# Binding a homeobox domain: a hydrophobic patch ringed by charge

The target was a homeobox domain-containing protein from *Helobdella robusta*; homeodomains are best known as small helical folds that bind DNA. The chain studied may be one domain of the full protein.

Target sequence: RKKKTRTVFSRNQVFQLESIFDLKRYLSSSERAGLATTLRLTETQVKIWFQNRRNKWKRQIASELENTN

The binder was a 90-residue miniprotein.

Starting binder sequence: SPEERRLRRYEMRVRRRFKKAIVRAMREARAAGLSELEALRRGIEAVERLTPKLLREVGNRSAKKRAIVARLGKQFGDYLAEKAEKYANQ

The predicted pose of the binder on its target:
């Protein structure tokens, strides 16, 4: 059963997640599993991180393009 | 580090270049009465024209600067393509 606990990613974990996101916005299941093992995260934590990061990416670019009036 | 700061400043400049080129192209399309789908396509074309221009400006002097240009071009291009695809699949 899921607990009400925020995941706190270390600086190194965030750095590596961001580096991968710069190369690809979407991971396959095998890529996600491998990255989760490397970073000592669950596959769900990696999945959610990428979902949130994609939403941020889309919001940021949309805002940048609309706010340059 | 000093190199990291230089590359971050360069990244901000490249981001501004892409933003300006895209916004200009889309505004011109909208002002000409074109659809939002066509405006998005014009934005994609602006990314496709600016990317090789920026790569030529960097030349072979910095692999890291070339990587920044390619990465940002792909990020802006992927965003616009996803948005255009939504309109095209109506």
């Amino acid at each position: 059963r899921k607990k009400k606990t925020r995941t706190v990613f270390s600086r190194n974990q965030v750095f590596q997640l961001e580096s991968i996101f710069d190369l690809k916005r979407y991971l396959s299941s095998s890529e996600r599993a491998g990255l989760a093992t490397t970073l000592r995260l669950t596959e769900t934590q990696v999945k959610i991180w990428f979902q949130n990061r994609r939403n941020k990416w889309k919001r940021q670019i949309a805002s940048e393009l609309e706010n340059t009036n | 580090s000093p190199e990291e700061r230089r590359l971050r400043r360069y990244e901000m400049r490249v981001r501004r270049r892409f933003k300006k080129a895209i916004v200009r192209a889309m505004r011109e399309a909208r002002a000409a009465g074109l659809s939002e789908l066509e405006a998005l396509r014009r934005g994609i074309e602006a990314v496709e024209r600016l990317t090789p221009k920026l790569l030529r400006e960097v030349g072979n002097r910095s692999a890291k600067k070339r990587a920044i240009v390619a990465r940002l071009g792909k990020q802006f291009g992927d965003y616009l393509a996803e948005k255009a695809e939504k309109y095209a699949n109506q």

The site posed a mixed chemical problem. On one helix, the target displayed Trp57, Ile61, Ala62 and Leu65, a largely hydrophobic strip that water covers poorly. Around it sat charges of both signs: Arg25 and Lys58 were positive, Asp22 and Glu64 negative. A binder therefore had to bury greasy surface while placing each charge beside a suitable partner.

The starting binder approached with two helices. From helix 1, Arg15 formed a salt bridge with target Glu64, Ile22 and Val23 packed against Leu65, and the Arg27 side chain hydrogen-bonded to the backbone of Thr68. Helix 3 supplied Arg71, Phe76, Asp78, Tyr79 and Glu82. Its Lys74 lay near target Arg25, a pairing of like charges.

Every structure and every verdict on binding below came from a prediction model; nothing was measured in the lab. Each mutant was compared with the current lead, which at first was the starting binder.

## 1. Y79H

This substitution replaced Tyr79, on binder helix 3, with histidine. The tyrosine had the broadest contact surface in the interface, touching target Trp57, Lys58, Ile61, Ala62 and Leu65.

Per the run, Y79H appeared to compromise predicted binding severely, so the current lead stayed in place. The model gave no trustworthy placement for His79, and its contacts could not be read. A likely reason is that histidine's smaller, more polar ring covered the hydrophobic strip less well.

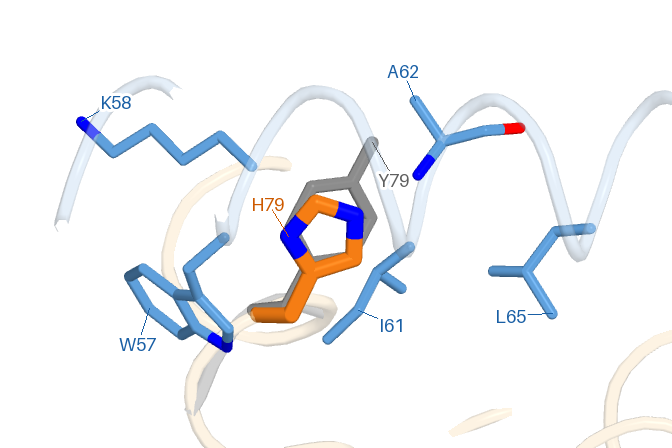
Y79H laid onto the earlier design's pose, with the old side chain in gray, the new one in orange, and target residues Trp57, Lys58, Ile61, Ala62 and Leu65 in blue. Each close-up shows one of several predicted models, with close polar atoms joined by dashes; the text follows the consensus of the predictions, so the two can differ.

## 2. E82K

Glu82, farther along binder helix 3, became lysine. The glutamate had packed against target Trp57 and formed a salt bridge with target Lys58.

Scoring of E82K against the target placed it far below the current lead in predicted binding, and the lead was kept. No reliable new contacts emerged. The probable problem was charge: the substitution exchanged an attraction to Lys58 for a potential repulsion.

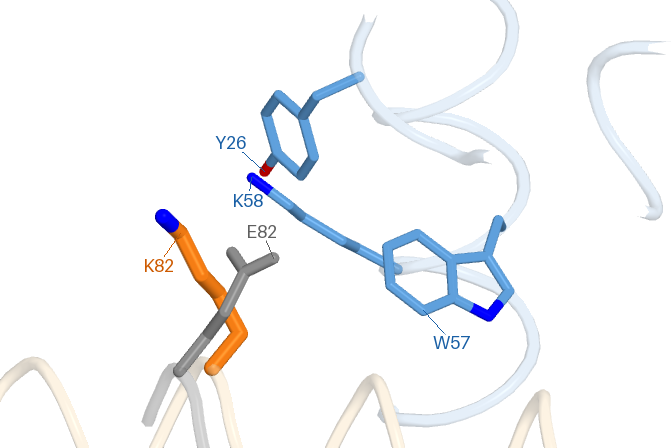
Close-up of E82K with target residues Tyr26, Trp57 and Lys58.

## 3. F76D

Here Phe76 on binder helix 3 was replaced by aspartate. The phenylalanine had packed against target Ile61.

Annotation for F76D: affinity-reducing, with a large predicted loss. The lead did not change. The position of Asp76 was too uncertain to interpret, but a small, charged side chain is a poor substitute for a large hydrophobic one facing isoleucine, which probably contributed.

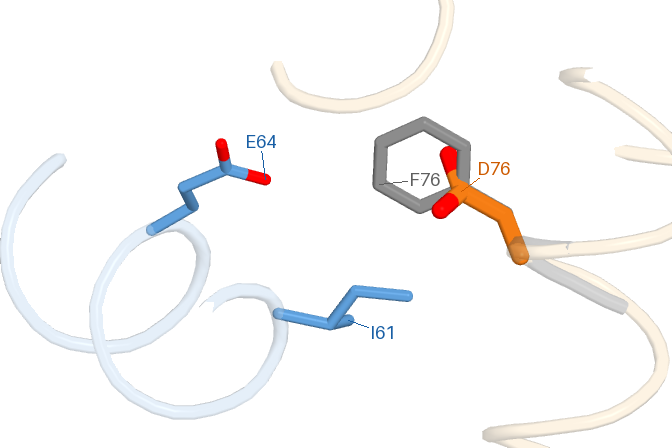
F76D laid onto the earlier design's pose, with target residues Ile61 and Glu64.

## 4. D78I

Asp78, also on binder helix 3, became isoleucine. The aspartate had made a salt bridge with target Arg25 while packing against target Trp57.

Per the run, D78I appeared to compromise predicted binding, a plain loss rather than a drastic one. The current lead carried on unchanged. The model was unsure where Ile78 sat. Isoleucine could offer hydrophobic contact but no charge to pair with Arg25, and that missing partner may explain the drop.

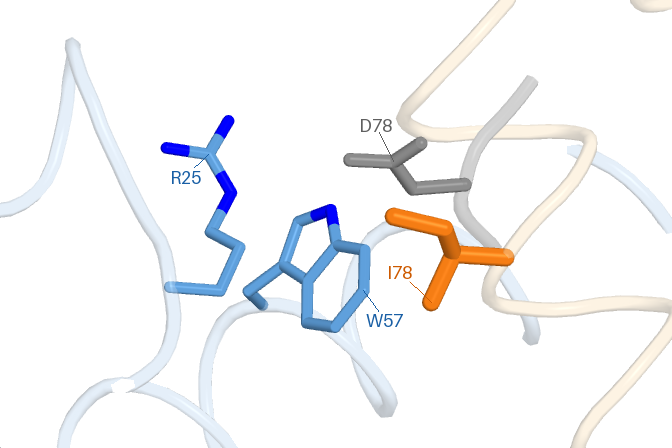
Close-up of D78I with target residues Arg25 and Trp57.

## 5. F76V

This mutant returned to Phe76, the binder residue packed against target Ile61, and made it valine, which is hydrophobic but smaller.

Scoring of F76V against the target placed it below the current lead in predicted binding, so the phenylalanine was retained. The loss was plain, though less severe than with aspartate. Contacts for Val76 could not be assigned with confidence. The inference is that valine kept the right polarity but supplied too little bulk.

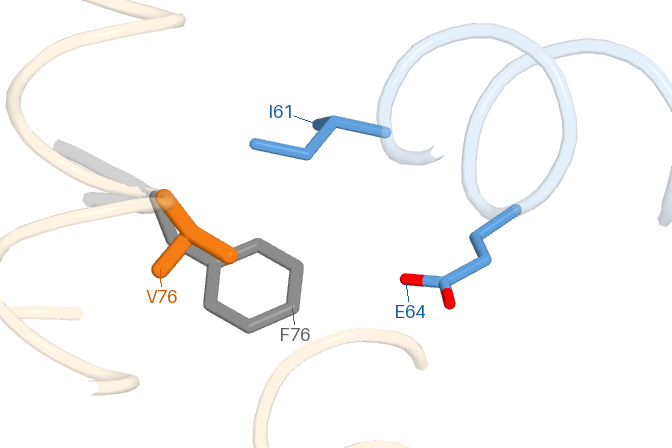
Close-up of F76V with target residues Ile61 and Glu64.

## 6. I22F

On binder helix 1, Ile22 was enlarged to phenylalanine. The isoleucine had packed against target Leu65.

Annotation for I22F: affinity-reducing, with a large predicted loss. The lead stood. No dependable pose was available for Phe22. Since both side chains are hydrophobic, size is the likelier culprit: the larger ring may not have fitted the space isoleucine had filled.

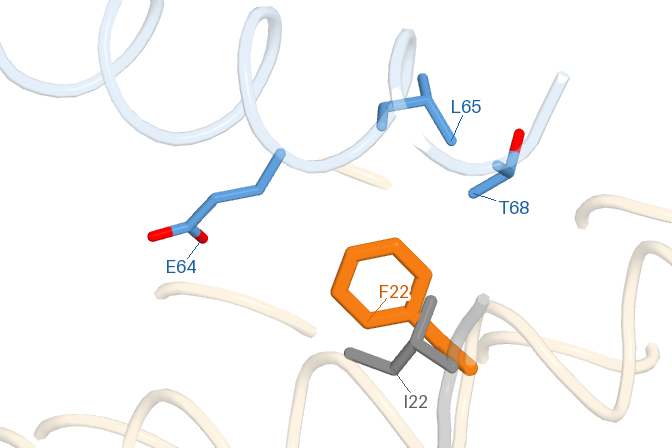
Close-up of I22F with target residues Glu64, Leu65 and Thr68.

## 7. Y79E

Tyr79 was tested again, this time as glutamate. The lead's tyrosine still spanned target Trp57, Lys58, Ile61, Ala62 and Leu65.

Per the run, Y79E appeared to compromise predicted binding by a wide margin, and the tyrosine remained in the lead. Glu79 had no well-defined placement. One candidate attraction, to Lys58, evidently did not rescue the mutant; putting a negative charge among mostly hydrophobic neighbors probably cost more.

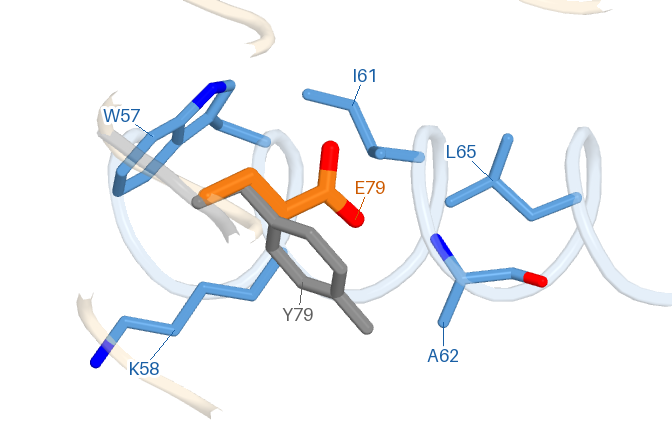
Y79E laid onto the earlier design's pose, with target residues Trp57, Lys58, Ile61, Ala62 and Leu65.

## 8. Q75A

Gln75, on binder helix 3, was cut back to alanine. The glutamine had made only marginal contact with target Asp22, Arg25, Trp57 and Ile61.

Scoring of Q75A against the target placed it far above the current lead in predicted binding, so this mutant became the new lead. The backbone of Ala75 now hydrogen-bonded to Trp57, while binder Val23 lost its packing against target Leu65. Perhaps removing a polar side chain that contributed little allowed a closer fit.

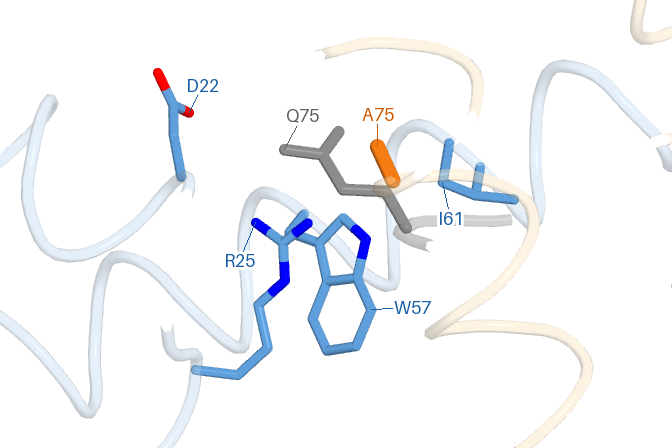
Close-up of Q75A with target residues Asp22, Arg25, Trp57 and Ile61.

## 9. E82M

With Ala75 in place, binder Glu82 became methionine. In this lead, the glutamate hydrogen-bonded to and packed against target Tyr26, and kept its salt bridge with target Lys58.

Annotation for E82M: affinity-neutral, as predicted. It was not carried forward, and Glu82 stayed. Met82 packed against Trp57 and Lys58 instead. Its hydrophobic contact may have roughly offset the lost polar interactions.

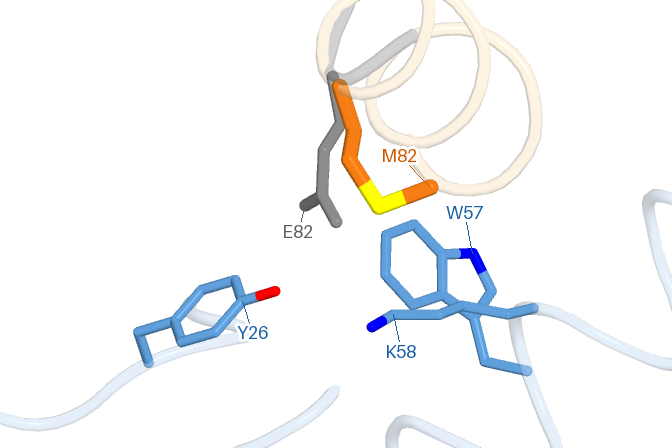
Close-up of E82M with target residues Tyr26, Trp57 and Lys58.

## 10. E82K

The lysine substitution at binder position 82 was repeated on the new lead, where Glu82 engaged target Tyr26 and Lys58 as just described.

Per the run, E82K again appeared to compromise predicted binding heavily, and the lead kept its glutamate. This time contacts could be read: Lys82 still packed against Tyr26, but the salt bridge was gone. Because neutral methionine had been tolerated, the added positive charge near Lys58 was a likelier cause than the missing salt bridge alone.

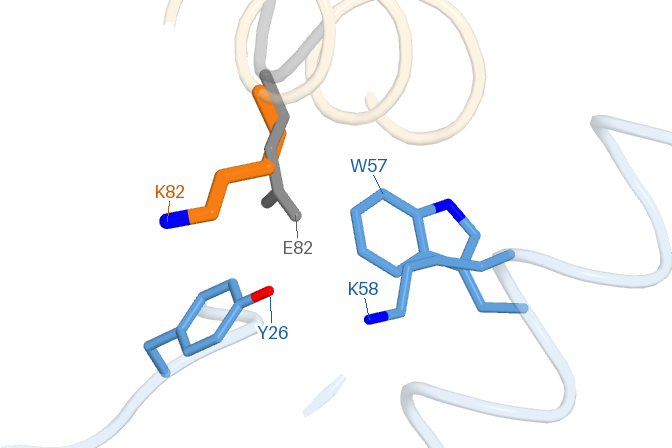
Close-up of E82K on the later lead, with target residues Tyr26, Trp57 and Lys58.

## 11. I22N

Ile22 on binder helix 1, packed against target Leu65, was changed to asparagine, a polar side chain.

Scoring of I22N against the target placed it below the current lead in predicted binding, a plain loss, and isoleucine was kept. Asn22 still packed against Leu65, so the contact survived in name. Its quality probably suffered, because a polar group gains less than a hydrophobic one from being buried against leucine.

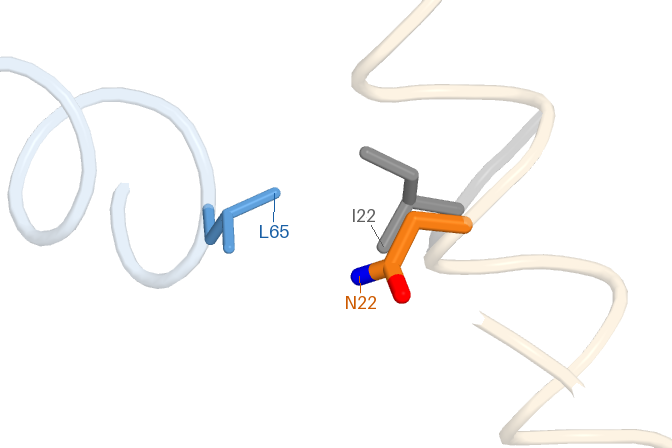
Close-up of I22N with target residue Leu65.

## 12. R71A

Arg71, on binder helix 3, was shortened to alanine. The arginine had packed against target Asp22, its opposite in charge.

Annotation for R71A: affinity-reducing, a plain predicted loss. The lead was unaltered. Ala71 made only a faint contact with target Arg25. Losing both the reach and the positive charge beside Asp22 plausibly accounted for the result.

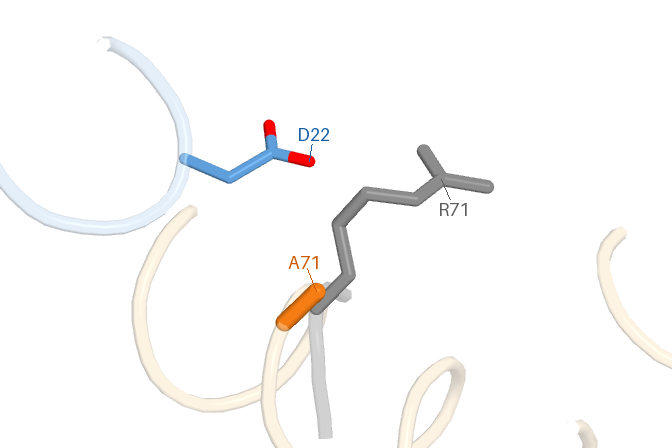
Close-up of R71A with target residue Asp22.

## 13. Y79K

Binder Tyr79, still covering target Trp57, Lys58, Ile61, Ala62 and Leu65, was replaced by lysine.

Per the run, Y79K appeared to compromise predicted binding greatly, leaving the current lead as it was. The model did not settle on a credible arrangement for Lys79. Lysine lacked the aromatic ring and brought a positive charge close to Lys58, either of which could have hurt.

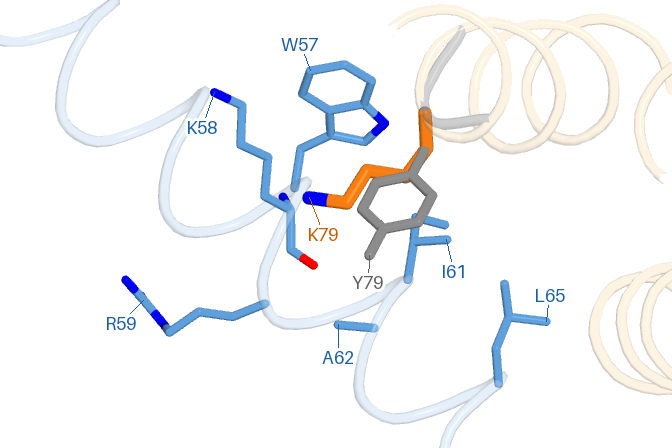
Y79K laid onto the earlier design's pose, with target residues Trp57, Lys58, Arg59, Ile61, Ala62 and Leu65.

## 14. Y79L

Leucine came next at binder position 79, giving up tyrosine's ring but keeping a hydrophobic side chain opposite the same five target residues.

Scoring of Y79L against the target placed it far below the current lead in predicted binding, and Tyr79 was retained. Leu79 could not be positioned confidently. Hydrophobicity alone was apparently not enough; the size and aromatic character of tyrosine seemed to matter too.

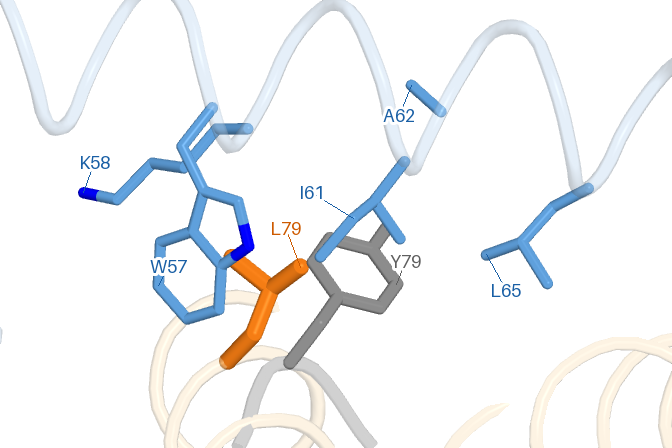
Close-up of Y79L with target residues Trp57, Lys58, Ile61, Ala62 and Leu65.

## 15. R71E

Binder Arg71, packed against target Asp22, was reversed in charge to glutamate.

Annotation for R71E: affinity-reducing, with a large predicted loss. The lead held. Glu71 now sat near Asp22, negative beside negative, and elsewhere binder Lys86 came close to target Lys58, positive beside positive. Repulsion at Asp22 would explain why this mutant fared worse against the lead than alanine had.

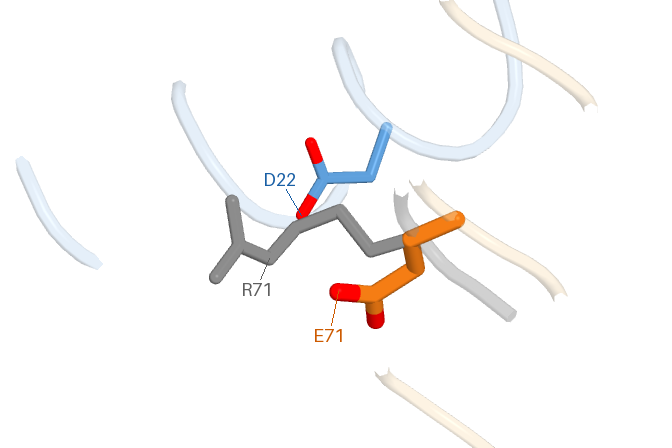
Close-up of R71E with target residue Asp22.

## 16. K19A

Lys19, on binder helix 1, was trimmed to alanine. The lysine had packed against target Glu64.

Per the run, K19A appeared to boost predicted binding by a large margin, and it became the new lead. Ala19 packed against target Thr68. Nearby, binder Lys20 also reached Thr68, Val23 regained Leu65, and Arg27 packed against Asn69. The smaller side chain may have let helix 1 settle closer, outweighing the lost contact with Glu64.

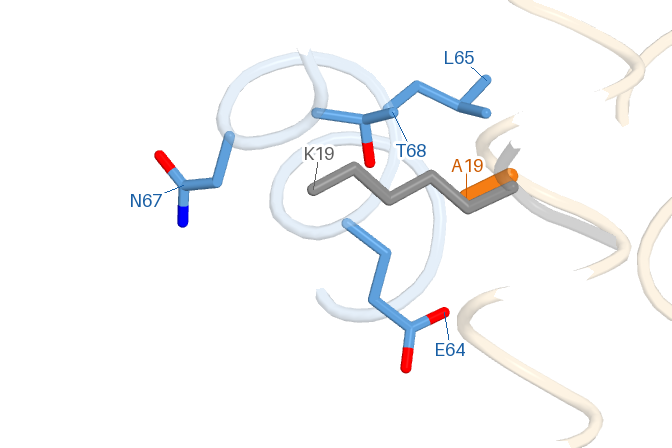
Close-up of K19A with target residues Glu64, Leu65, Asn67 and Thr68.

## The final design

The best design overall was the starting binder with Q75A and K19A. It was predicted to bind far better than the start, with a confidently modelled interface.

Final binder sequence: SPEERRLRRYEMRVRRRFAKAIVRAMREARAAGLSELEALRRGIEAVERLTPKLLREVGNRSAKKRAIVARLGKAFGDYLAEKAEKYANQ

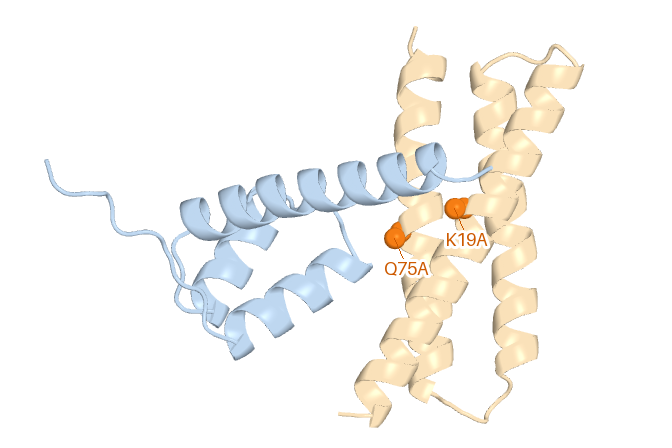
The whole final complex, with the target in pale blue, the binder in pale orange, and the side chains that differ from the start shown as orange spheres.

## What this target wants from a binder

The predictions favored a large aromatic residue at binder position 79, over target Trp57, Lys58, Ile61, Ala62 and Leu65. Histidine, glutamate, lysine and leucine all fell far short of tyrosine there, although no other large aromatic was tried. Position 76 favored bulky phenylalanine near Ile61, with valine too small and aspartate worse still. Position 22 favored a mid-sized hydrophobic side chain against Leu65; phenylalanine and asparagine both lost ground.

Around that core, charge had to match its neighbor. The predictions favored arginine at position 71 beside Asp22 and aspartate at position 78 beside Arg25, though only isoleucine was tested at 78. Position 82 accepted glutamate or methionine near Lys58, but lysine failed on both backgrounds.

Small residues were favored at positions 75 and 19, where alanine brought large predicted gains. Each was isolated as a single substitution, but K19A was tested only with Ala75 already present, so its benefit in the starting binder remains unknown. Why trimming helped is also an inference. What to avoid is clearer: polar or charged groups against the hydrophobic strip, like charges facing Asp22 or Lys58, and the assumption that a longer side chain always makes a better contact.